Client: The target is thioredoxin from Bacillaceae: MSKVMVVNESNFDEVVSSNEVAVIKFGAPWCGPCKMIAPVLDSLSTSMENVSFGDVNIDENGMLAEKFNIMSVPTILIFKNGSVAKQSLGFSPEDKLKDLISKYL

The starting antibody Fv, numbered sequentially along each chain, is: VH: EVQLEESGPELVKPGASVKISCKASGYDFTNFAINWLRQKPGQGLEWIGWVGVDGDFPNEKFKDKATLTADTSSSIVYMHLSSLTSDDNAVYFCTRDSWFAAFSYWGEGTLLTVSS VL: DILMTQTPLSLPVSLGDQASISCRSSQSLLSENGNDLLEWYLQKPGQSPTLLIYKASNRASGVPDRFSGSGSGTDFTLKISRVEAEDLGVYYCFQPLSLLETFGAGTKLEVK

Predicted starting complex, target first:
């Protein structure tokens, strides 16, 4: 069962601070690569127990996208202790993304 | 300014292969996938798939016909079409999304003619 | 697969007329977050297609306000309030909701 949470302005801070590491995807339902990275994140959310995973829809959360200067989709932000530690742009396969996240655990 | 520059028209024989290119400029190439579309003479548009620097997703219909790759150093995507027949006669477009929609920027199209 | 059916396939008009083009999808295009994922494109003769409308009703930048999109779920309409010569060409609807993204067959807008 996927543990990827739906994130908006009202729960963003809670999600990002629920673990030392949080992984937040900014995407859109019309975005082809976003549709393919969604199952990658679903899989990682079940295999990486100490990492919070969130999904922000840019069509509905323009202010969050602006706050983090998100200019393309998909964009993944890795948070460490509530602050952005790394950005991954565009589609990324599971192994590559898992390796990247693991650097901050 | 986003620009997508496709390679010129191709005239090939049946059974051959061809590699069509799309050179991207005016943006950070690694941030966006490129879609490929096909338009046969007098017909509508078909989505072939998308390609980015770290992955691609072909339409199942085209999995044995088209191979999509990207070269980050040159900012060029390629579509390799194999085992060509007259059924492959078409204009092929590359496209990129924007913040709002799937096909916001378009190349000029590459005319492929497979002659017997 | 989501089948996109456009009607009519050919639409002859006089310049200055209103034009109306229908697109019907075999499944709802309403995304889980409430947006209808339906796009309209115009391909003028000898040119690449260009985006007109996204999310069913939003005009792309630079598109004149005589173009309007409407509809929801499975039934969508593109209207042109006063057809100009530059509006002639083939109009396509498109859905990006599914992994297999699909176009309608097109509606050719032409002078009668």
């Amino acid at each position: 069962m996927s543990k990827v949470m739906v994130v908006n302005e009202s729960n963003f801070d809670e999600v990002v601070s629920s673990n030392e590491v949080a992984v937040i995807k900014f995407g859109a339902p019309w975005c082809g690569p976003c549709k393919m990275i969604a199952p990658v994140l679903d899989s990682l959310s079940t295999s990486m127990e100490n990492v919070s995973f969130g999904d922000v829809n840019i069509d509905e959360n323009g202010m969050l996208a602006e706050k983090f200067n998100i200019m393309s989709v998909p964009t993944i932000l890795i948070f460490k202790n509530g602050s952005v530690a790394k950005q991954s742009l565009g589609f990324s396969p599971e192994d590559k993304l898992k390796d990247l996240i693991s650097k901050y655990l | 300014e986003v620009q997508l520059e496709e390679s010129g028209p191709e005239l090939v024989k049946p059974g051959a292969s061809v590699k069509i290119s799309c050179k991207a400029s005016g943006y950070d190439f690694t941030n966006f996938a490129i879609n490929w579309l096909r338009q046969k003479p007098g017909q509508g548009l078909e989505w072939i798939g998308w390609v980015g620097v770290d992955g691609d997703f072909p339409n199942e219909k085209f999995k044995d016909k088209a191979t999509l790759t990207a070269d980050t150093s040159s900012s060029i995507v390629y579509m390799h079409l194999s085992s060509l027949t007259s059924d492959d006669n078409a204009v092929y477009f590359c496209t990129r999304d924007s913040w709002f929609a799937a096909f916001s920027y378009w190349g000029e199209g590459t005319l492929l003619t497979v002659s017997s | 697969d989501i089948l996109m059916t456009q009607t009519p396939l050919s639409l002859p008009v006089s310049l200055g007329d209103q034009a109306s083009i229908s697109c019907r999808s075999s499944q709802s295009l309403l995304s889980e977050n409430g947006n209808d994922l339906l796009e309209w494109y115009l391909q003028k003769p000898g040119q690449s297609p260009t985006l007109l409308i996204y999310k069913a009703s939003n005009r792309a930048s630079g598109v004149p306000d005589r173009f309007s999109g409407s509809g929801s779920g499975t039934d969508f309409t593109l209207k042109i309030s006063r057809v100009e010569a530059e509006d002639l060409g083939v109009y396509y609807c498109f859905q990006p909701l599914s992994l297999l993204e699909t176009f309608g067959a097109g509606t050719k807008l032409e002078v009668k």

Consultant: Every structure and outcome here comes from comparing computed models, not from measurement.

Client: Heavy-chain Asp54 forms a salt bridge with target Lys96, and light-chain Asn33 touches target Glu60. Do Asp54Tyr and Asn33Tyr make the binder stick better?

Consultant: No, predicted binding is far worse, with no reliable placement on the target. Losing the salt bridge may contribute, though neither mutation is tested alone.

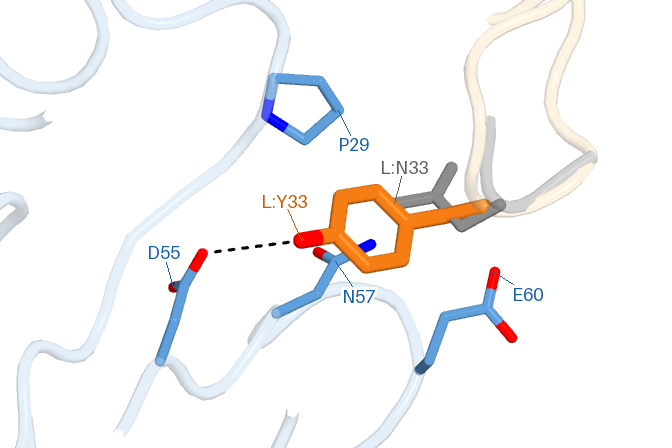
Light-chain Asn33Tyr (old side chain gray, new orange) is shown with target Pro29, Asp55, Asn57 and Glu60 (blue). Each close-up shows one of several predicted models, with close polar atoms joined by dashes; the text follows the consensus of the predictions, so the two can differ.

Client: Heavy-chain Val53 has no stable contact, and Ala102 grazes target Trp30. How would affinity compare with Val53Pro and Ala102Pro?

Consultant: Predicted affinity is comparable. Pro102 rests against Trp30 without evident benefit, and Pro53 stays uninvolved. The start remains the running best.

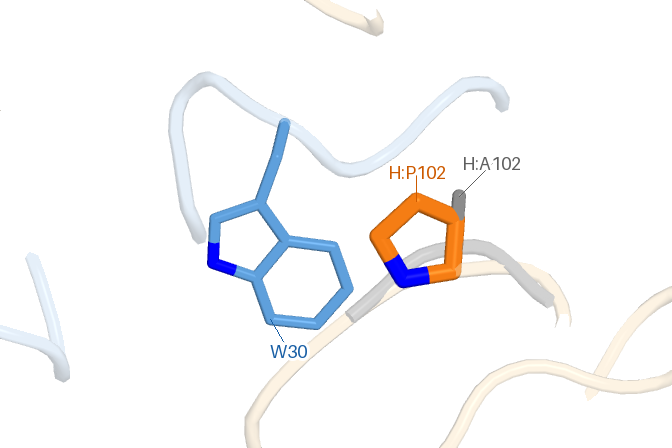
Heavy-chain Ala102Pro is shown with target Trp30.

Client: Heavy-chain Asn31 touches target Leu89, and heavy-chain Ala101 grazes target Trp30. Light-chain Pro96 lies against Trp30, its backbone hydrogen-bonded to target Lys35. Does the Asn31His, Ala101Val, Pro96Tyr variant retain less affinity?

Consultant: Yes, far less is predicted, and the complex becomes uncertain. Larger side chains may crowd Trp30.

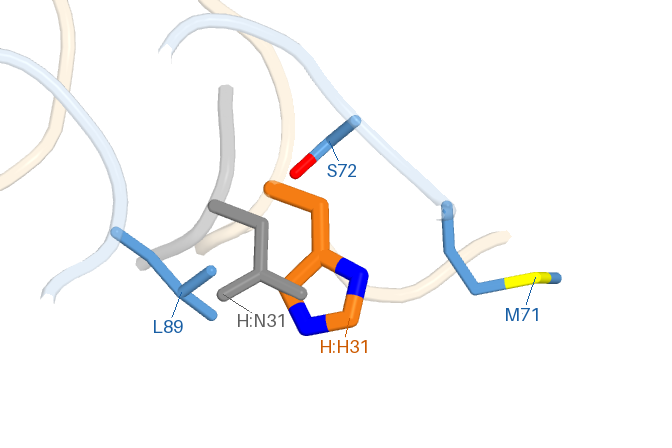
Heavy-chain Asn31His is shown with target Met71, Ser72 and Leu89.

Client: Heavy-chain Trp50 covers target Gly32, Pro33, Met36 and Phe91, and heavy-chain Gly55 brushes Phe91. Should we expect improvement from Trp50Val and Gly55Trp?

Consultant: No, expect a steep decline, with no dependable binding arrangement. Valine probably cannot cover the patch that tryptophan's broad ring spans, and Trp55 may not fit.

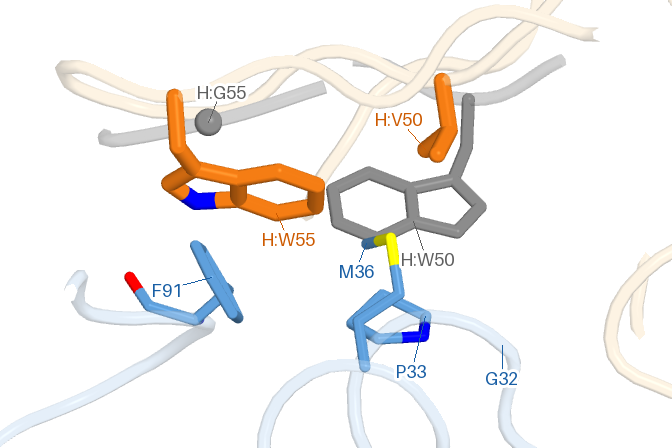
Heavy-chain Trp50Val and Gly55Trp are shown with target Gly32, Pro33, Met36 and Phe91.

Client: Heavy-chain Phe57 touches target Met36, and light-chain Asn35 skims target Asp59. What follows from Phe57Arg and Asn35Ser?

Consultant: Decline, as modelled. Arg57 still meets Met36, while Ser35 skims target Glu60. Nonpolar methionine plausibly prefers an aromatic neighbour to a charged one.

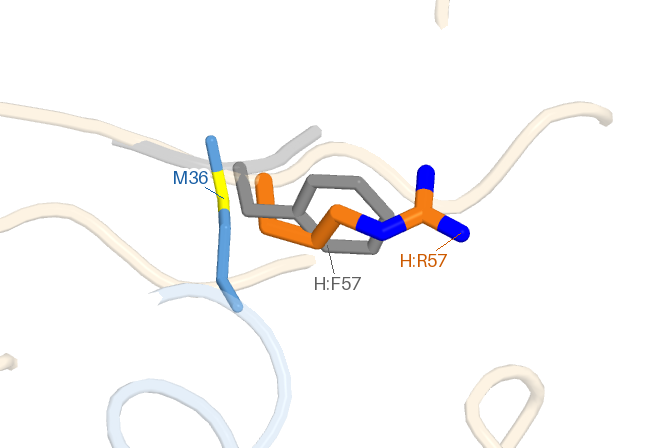
Heavy-chain Phe57Arg is shown with target Met36.

Client: Heavy-chain Gly52 has no lasting contact, while Trp99 meets target Ile58, Ala65, Ile70, Met71 and Ser72. Do Gly52Gln and Trp99Leu strengthen binding?

Consultant: Yes, predicted binding improves greatly, and both enter the running best. Gln52 lies against target Gly90 and hydrogen-bonds to the backbone of target Phe91. Leu99 keeps Ile58, Met71 and Ser72. The new bond, an easier fit for leucine, or both could be responsible.

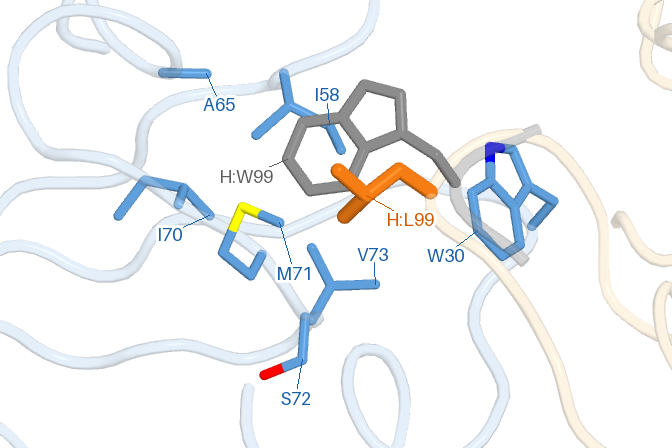
Heavy-chain Trp99Leu is shown with target Trp30, Ile58, Ala65, Ile70, Met71, Ser72 and Val73.

Client: Imagine heavy-chain Trp50Leu and Leu99Ile, replacing the residues on the target's Pro33 and Ile58 patches, respectively. How would affinity compare?

Consultant: It is predicted to be much lower. Ile99 adds target Ile70, but Leu50 loses target Met36 and Phe91. That reduced coverage is a plausible cause, though isoleucine may also fit poorly.

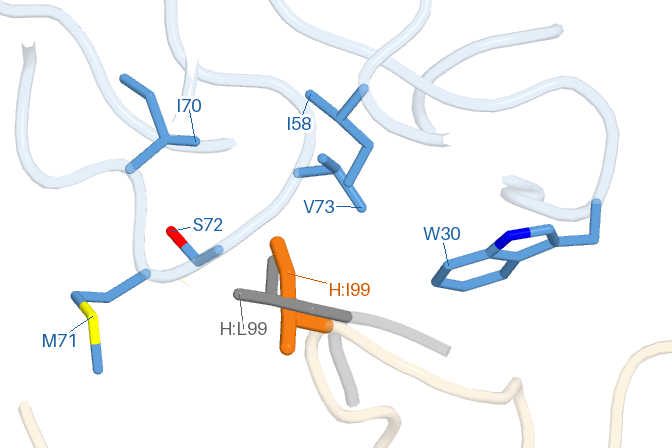
Heavy-chain Leu99Ile is shown with target Trp30, Ile58, Ile70, Met71, Ser72 and Val73.

Client: Heavy-chain Asn31 touches target Leu89, and heavy-chain Leu99 meets target Ile58, Met71 and Ser72. Do Asn31Tyr and Leu99Ile leave less affinity?

Consultant: Yes, far less is predicted. Both keep the same partners, so contacts do not explain it. Leu99Ile appears in both this step and the previous one, casting suspicion on its branching near the backbone without proving it.

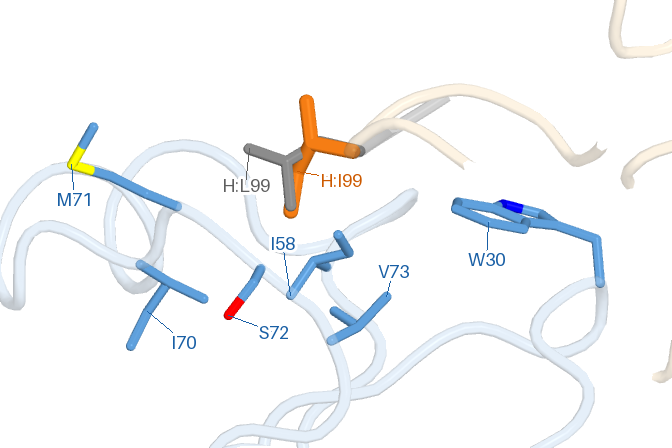
Heavy-chain Leu99Ile appears among target Trp30, Ile58, Ile70, Met71, Ser72 and Val73.

Client: Heavy-chain Ala33 sits against target Pro33, and light-chain Asn35 now hydrogen-bonds to target Glu60. Should Ala33Lys and Asn35Glu help?

Consultant: No, expect a large decline, with no trustworthy placement. Lysine may be too long for the space, and glutamate may repel target Asp59 and Glu60.

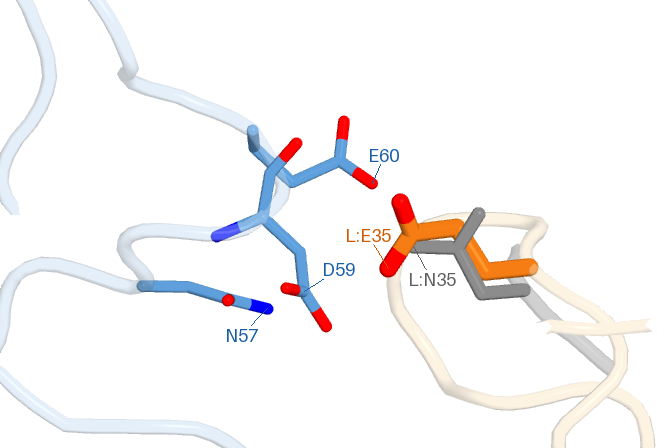
Light-chain Asn35Glu, overlaid on the earlier design's pose, is shown with target Asn57, Asp59 and Glu60.

Client: Heavy-chain Trp50 covers the target's Pro33 patch, and heavy-chain Ser98 brushes target Trp30 and Val73. What is your short verdict on Trp50Asn with Ser98Ile?

Consultant: A sharp predicted decline, leaving the pose unresolved. Small, polar asparagine is probably a poor substitute on that largely nonpolar surface, though Ile98 could contribute.

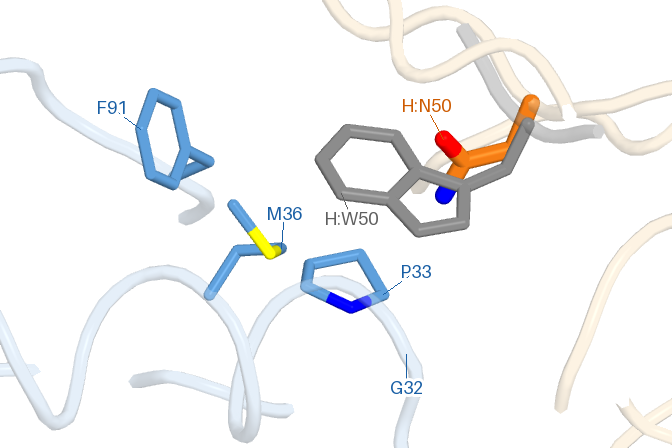
Heavy-chain Trp50Asn, overlaid on the earlier design's pose, is shown with target Gly32, Pro33, Met36 and Phe91.

Client: Heavy-chain Asn31 meets target Leu89, and light-chain Pro96 engages target Trp30 and Lys35. Do Asn31Leu and Pro96Ile tighten binding?

Consultant: No, modelled binding is far worse, and the new contacts are uncertain. Both steps replacing Pro96 fare badly, so its ring may shape the loop, although both also change Asn31.

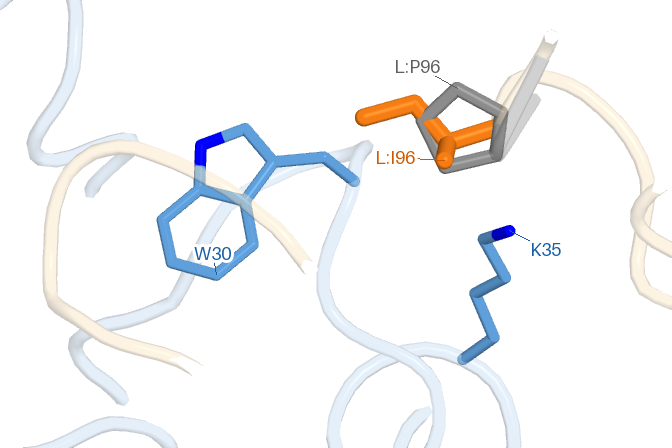
Light-chain Pro96Ile is shown with target Trp30 and Lys35.

Client: Heavy-chain Ala102 grazes target Trp30, and light-chain Leu99 rests on target Lys35. Where would Ala102Lys and Leu99Met leave affinity?

Consultant: Roughly unchanged in the predictions, so neither is kept. Lys102 lies against Trp30 and Met99 retains Lys35. Again, closer contact from position 102 brings no evident gain.

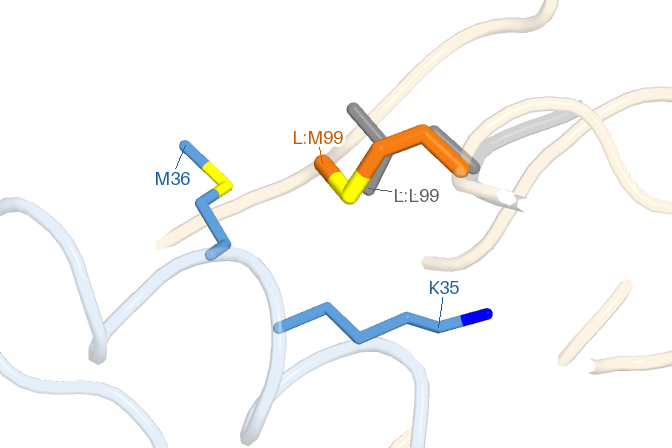
Light-chain Leu99Met is shown with target Lys35 and Met36.

Client: Heavy-chain Asn31 touches target Leu89, and light-chain Asn33 touches target Glu60. Does the Asn31Ala, Asn33Asp variant retain less affinity?

Consultant: No, it is predicted to hold more and becomes the running best. Ala31 keeps Leu89, while Asp33 keeps Glu60 and hydrogen-bonds to target Asn57. That bond may offset repulsion from nearby target Asp59 and Glu60, or compact alanine may simply fit better.

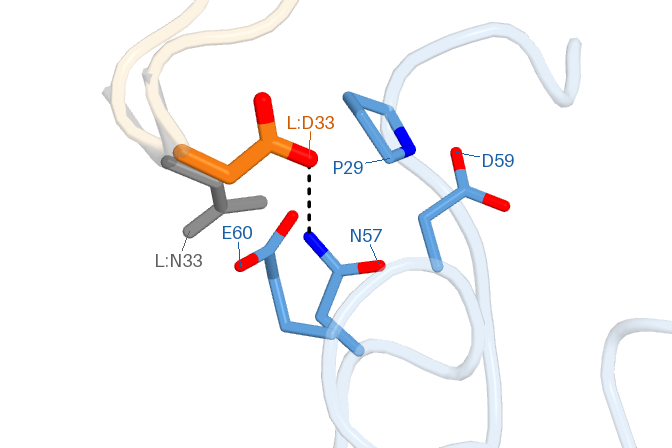
Light-chain Asn33Asp is shown with target Pro29, Asn57, Asp59 and Glu60.

Client: Heavy-chain Thr30 skims target Leu89 and Gly90, heavy-chain Phe32 meets target Ser72, and light-chain Leu97's backbone hydrogen-bonds to target Lys35. Should Thr30Val, Phe32His and Leu97Tyr improve the binder?

Consultant: Yes, improvement is expected, and all three are carried forward. Their partners stay the same, while heavy-chain Asp97 loses contact with target Trp30 and light-chain Asn35 loses its bond to target Glu60. The contacts leave this gain unexplained.

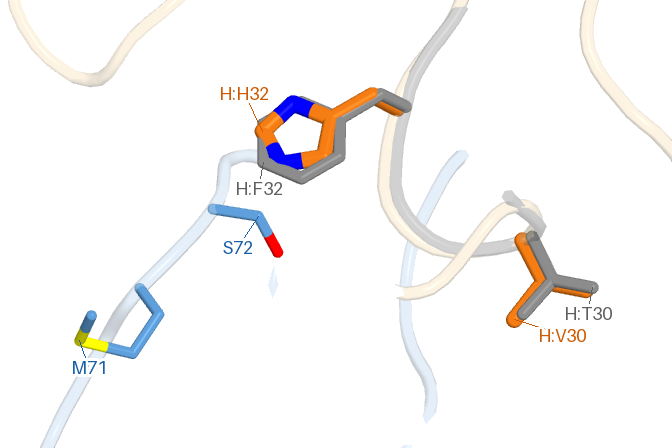
Heavy-chain Phe32His and Thr30Val are shown with target Met71 and Ser72.

Client: Heavy-chain Asp28 and Phe100 only just reach target Leu89 and Trp30, respectively. What effect do Asp28Ile and Phe100Tyr have?

Consultant: Negligible, by prediction, so the running best stands. Ile28 settles against Leu89, perhaps too peripherally to matter, and Tyr100 still only grazes Trp30.

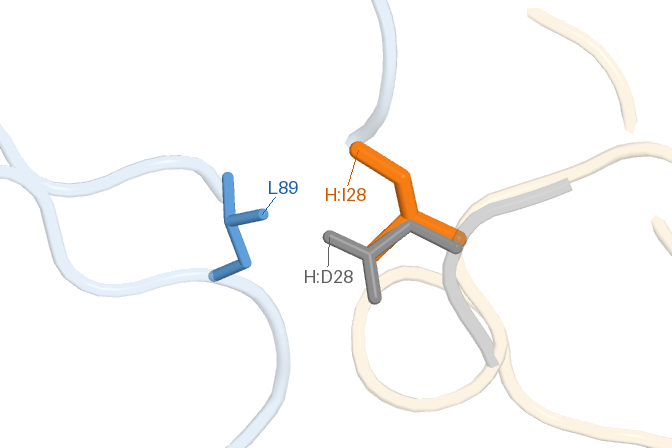
Heavy-chain Asp28Ile is shown with target Leu89.

Client: Heavy-chain Phe100 brushes target Trp30, and light-chain Ser31 touches target Pro29. Do Phe100Tyr and Ser31Ala make it stick better?

Consultant: No, predicted binding stays about level, and neither is kept. Both contacts persist, suggesting that a hydroxyl matters little at either position.

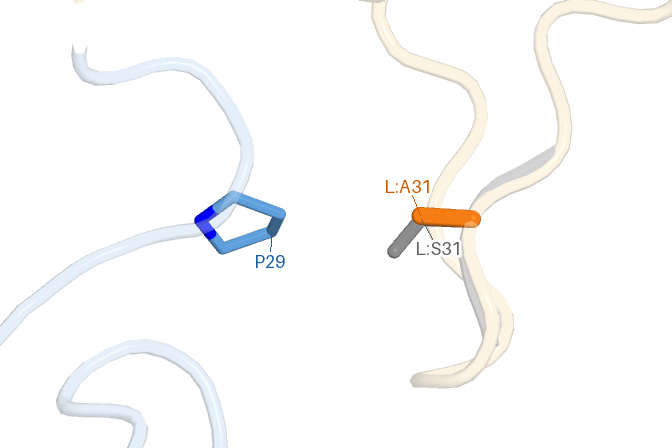
Light-chain Ser31Ala is shown with target Pro29.

Client: Heavy-chain Ser104 and light-chain Leu100 make no consistent target contact. How would affinity compare with Ser104Ala and Leu100Thr?

Consultant: Computed affinity is comparable, probably because neither replacement engages the target either. The running best stands.

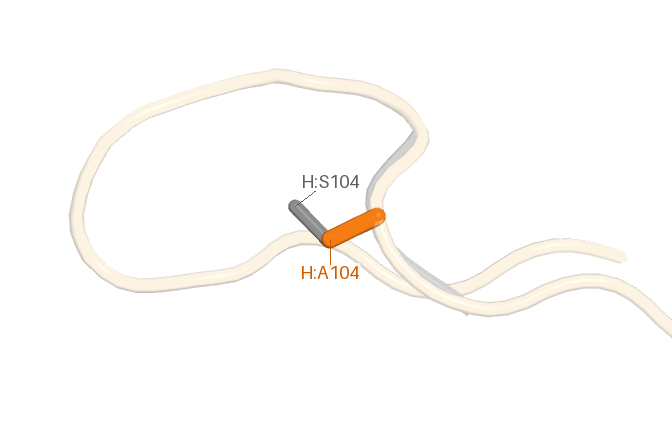
Heavy-chain Ser104Ala is shown, with no target residue near enough to draw.

Client: Which design is best overall?

Consultant: It carries heavy-chain Thr30Val, Asn31Ala, Phe32His, Gly52Gln and Trp99Leu, plus light-chain Asn33Asp and Leu97Tyr. Its interface is confidently modelled, and it is predicted to bind far better than the start: VH: EVQLEESGPELVKPGASVKISCKASGYDFVAHAINWLRQKPGQGLEWIGWVQVDGDFPNEKFKDKATLTADTSSSIVYMHLSSLTSDDNAVYFCTRDSLFAAFSYWGEGTLLTVSS VL: DILMTQTPLSLPVSLGDQASISCRSSQSLLSEDGNDLLEWYLQKPGQSPTLLIYKASNRASGVPDRFSGSGSGTDFTLKISRVEAEDLGVYYCFQPYSLLETFGAGTKLEVK

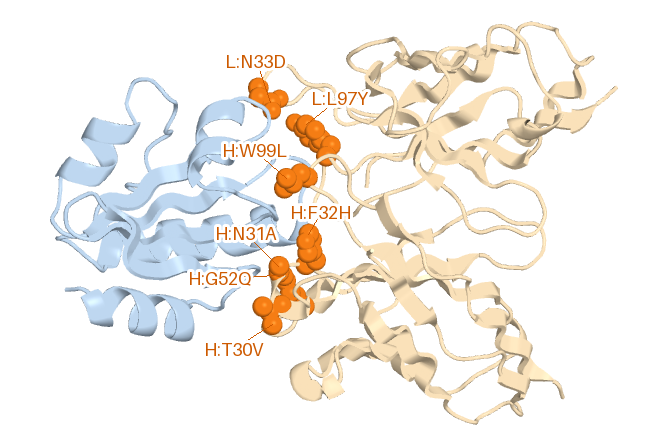
The final complex shows the target in pale blue and the binder in pale orange, with side chains that differ from the start as orange spheres.

Client: What does this target want from a binder?

Consultant: On the heavy chain, the predictions favor a broad aromatic at 50 over target Gly32, Pro33, Met36 and Phe91, with Phe57 also on Met36. They favor glutamine at 52 reaching the target's Phe91 backbone, an acid at 54 facing target Lys96, a small residue at 31 beside target Leu89, and leucine at 99 against target Ile58, Met71 and Ser72.

On the light chain, they favor Asp33 bonding to target Asn57, and Pro96 against target Trp30, with the backbone of binder residues 96 to 98 holding target Lys35. Light-chain Lys55 and Glu101 keep salt bridges to target Asp59 and Lys35, though neither is varied.

The predictions discourage shrinking heavy-chain Trp50, putting isoleucine at heavy-chain 99, enlarging heavy-chain 31 or 33, replacing light-chain Pro96, or placing an acid at light-chain 35. Extra contact from heavy-chain 28 or 102 appears to offer little. Because every step combines mutations, these preferences for individual positions remain inferences.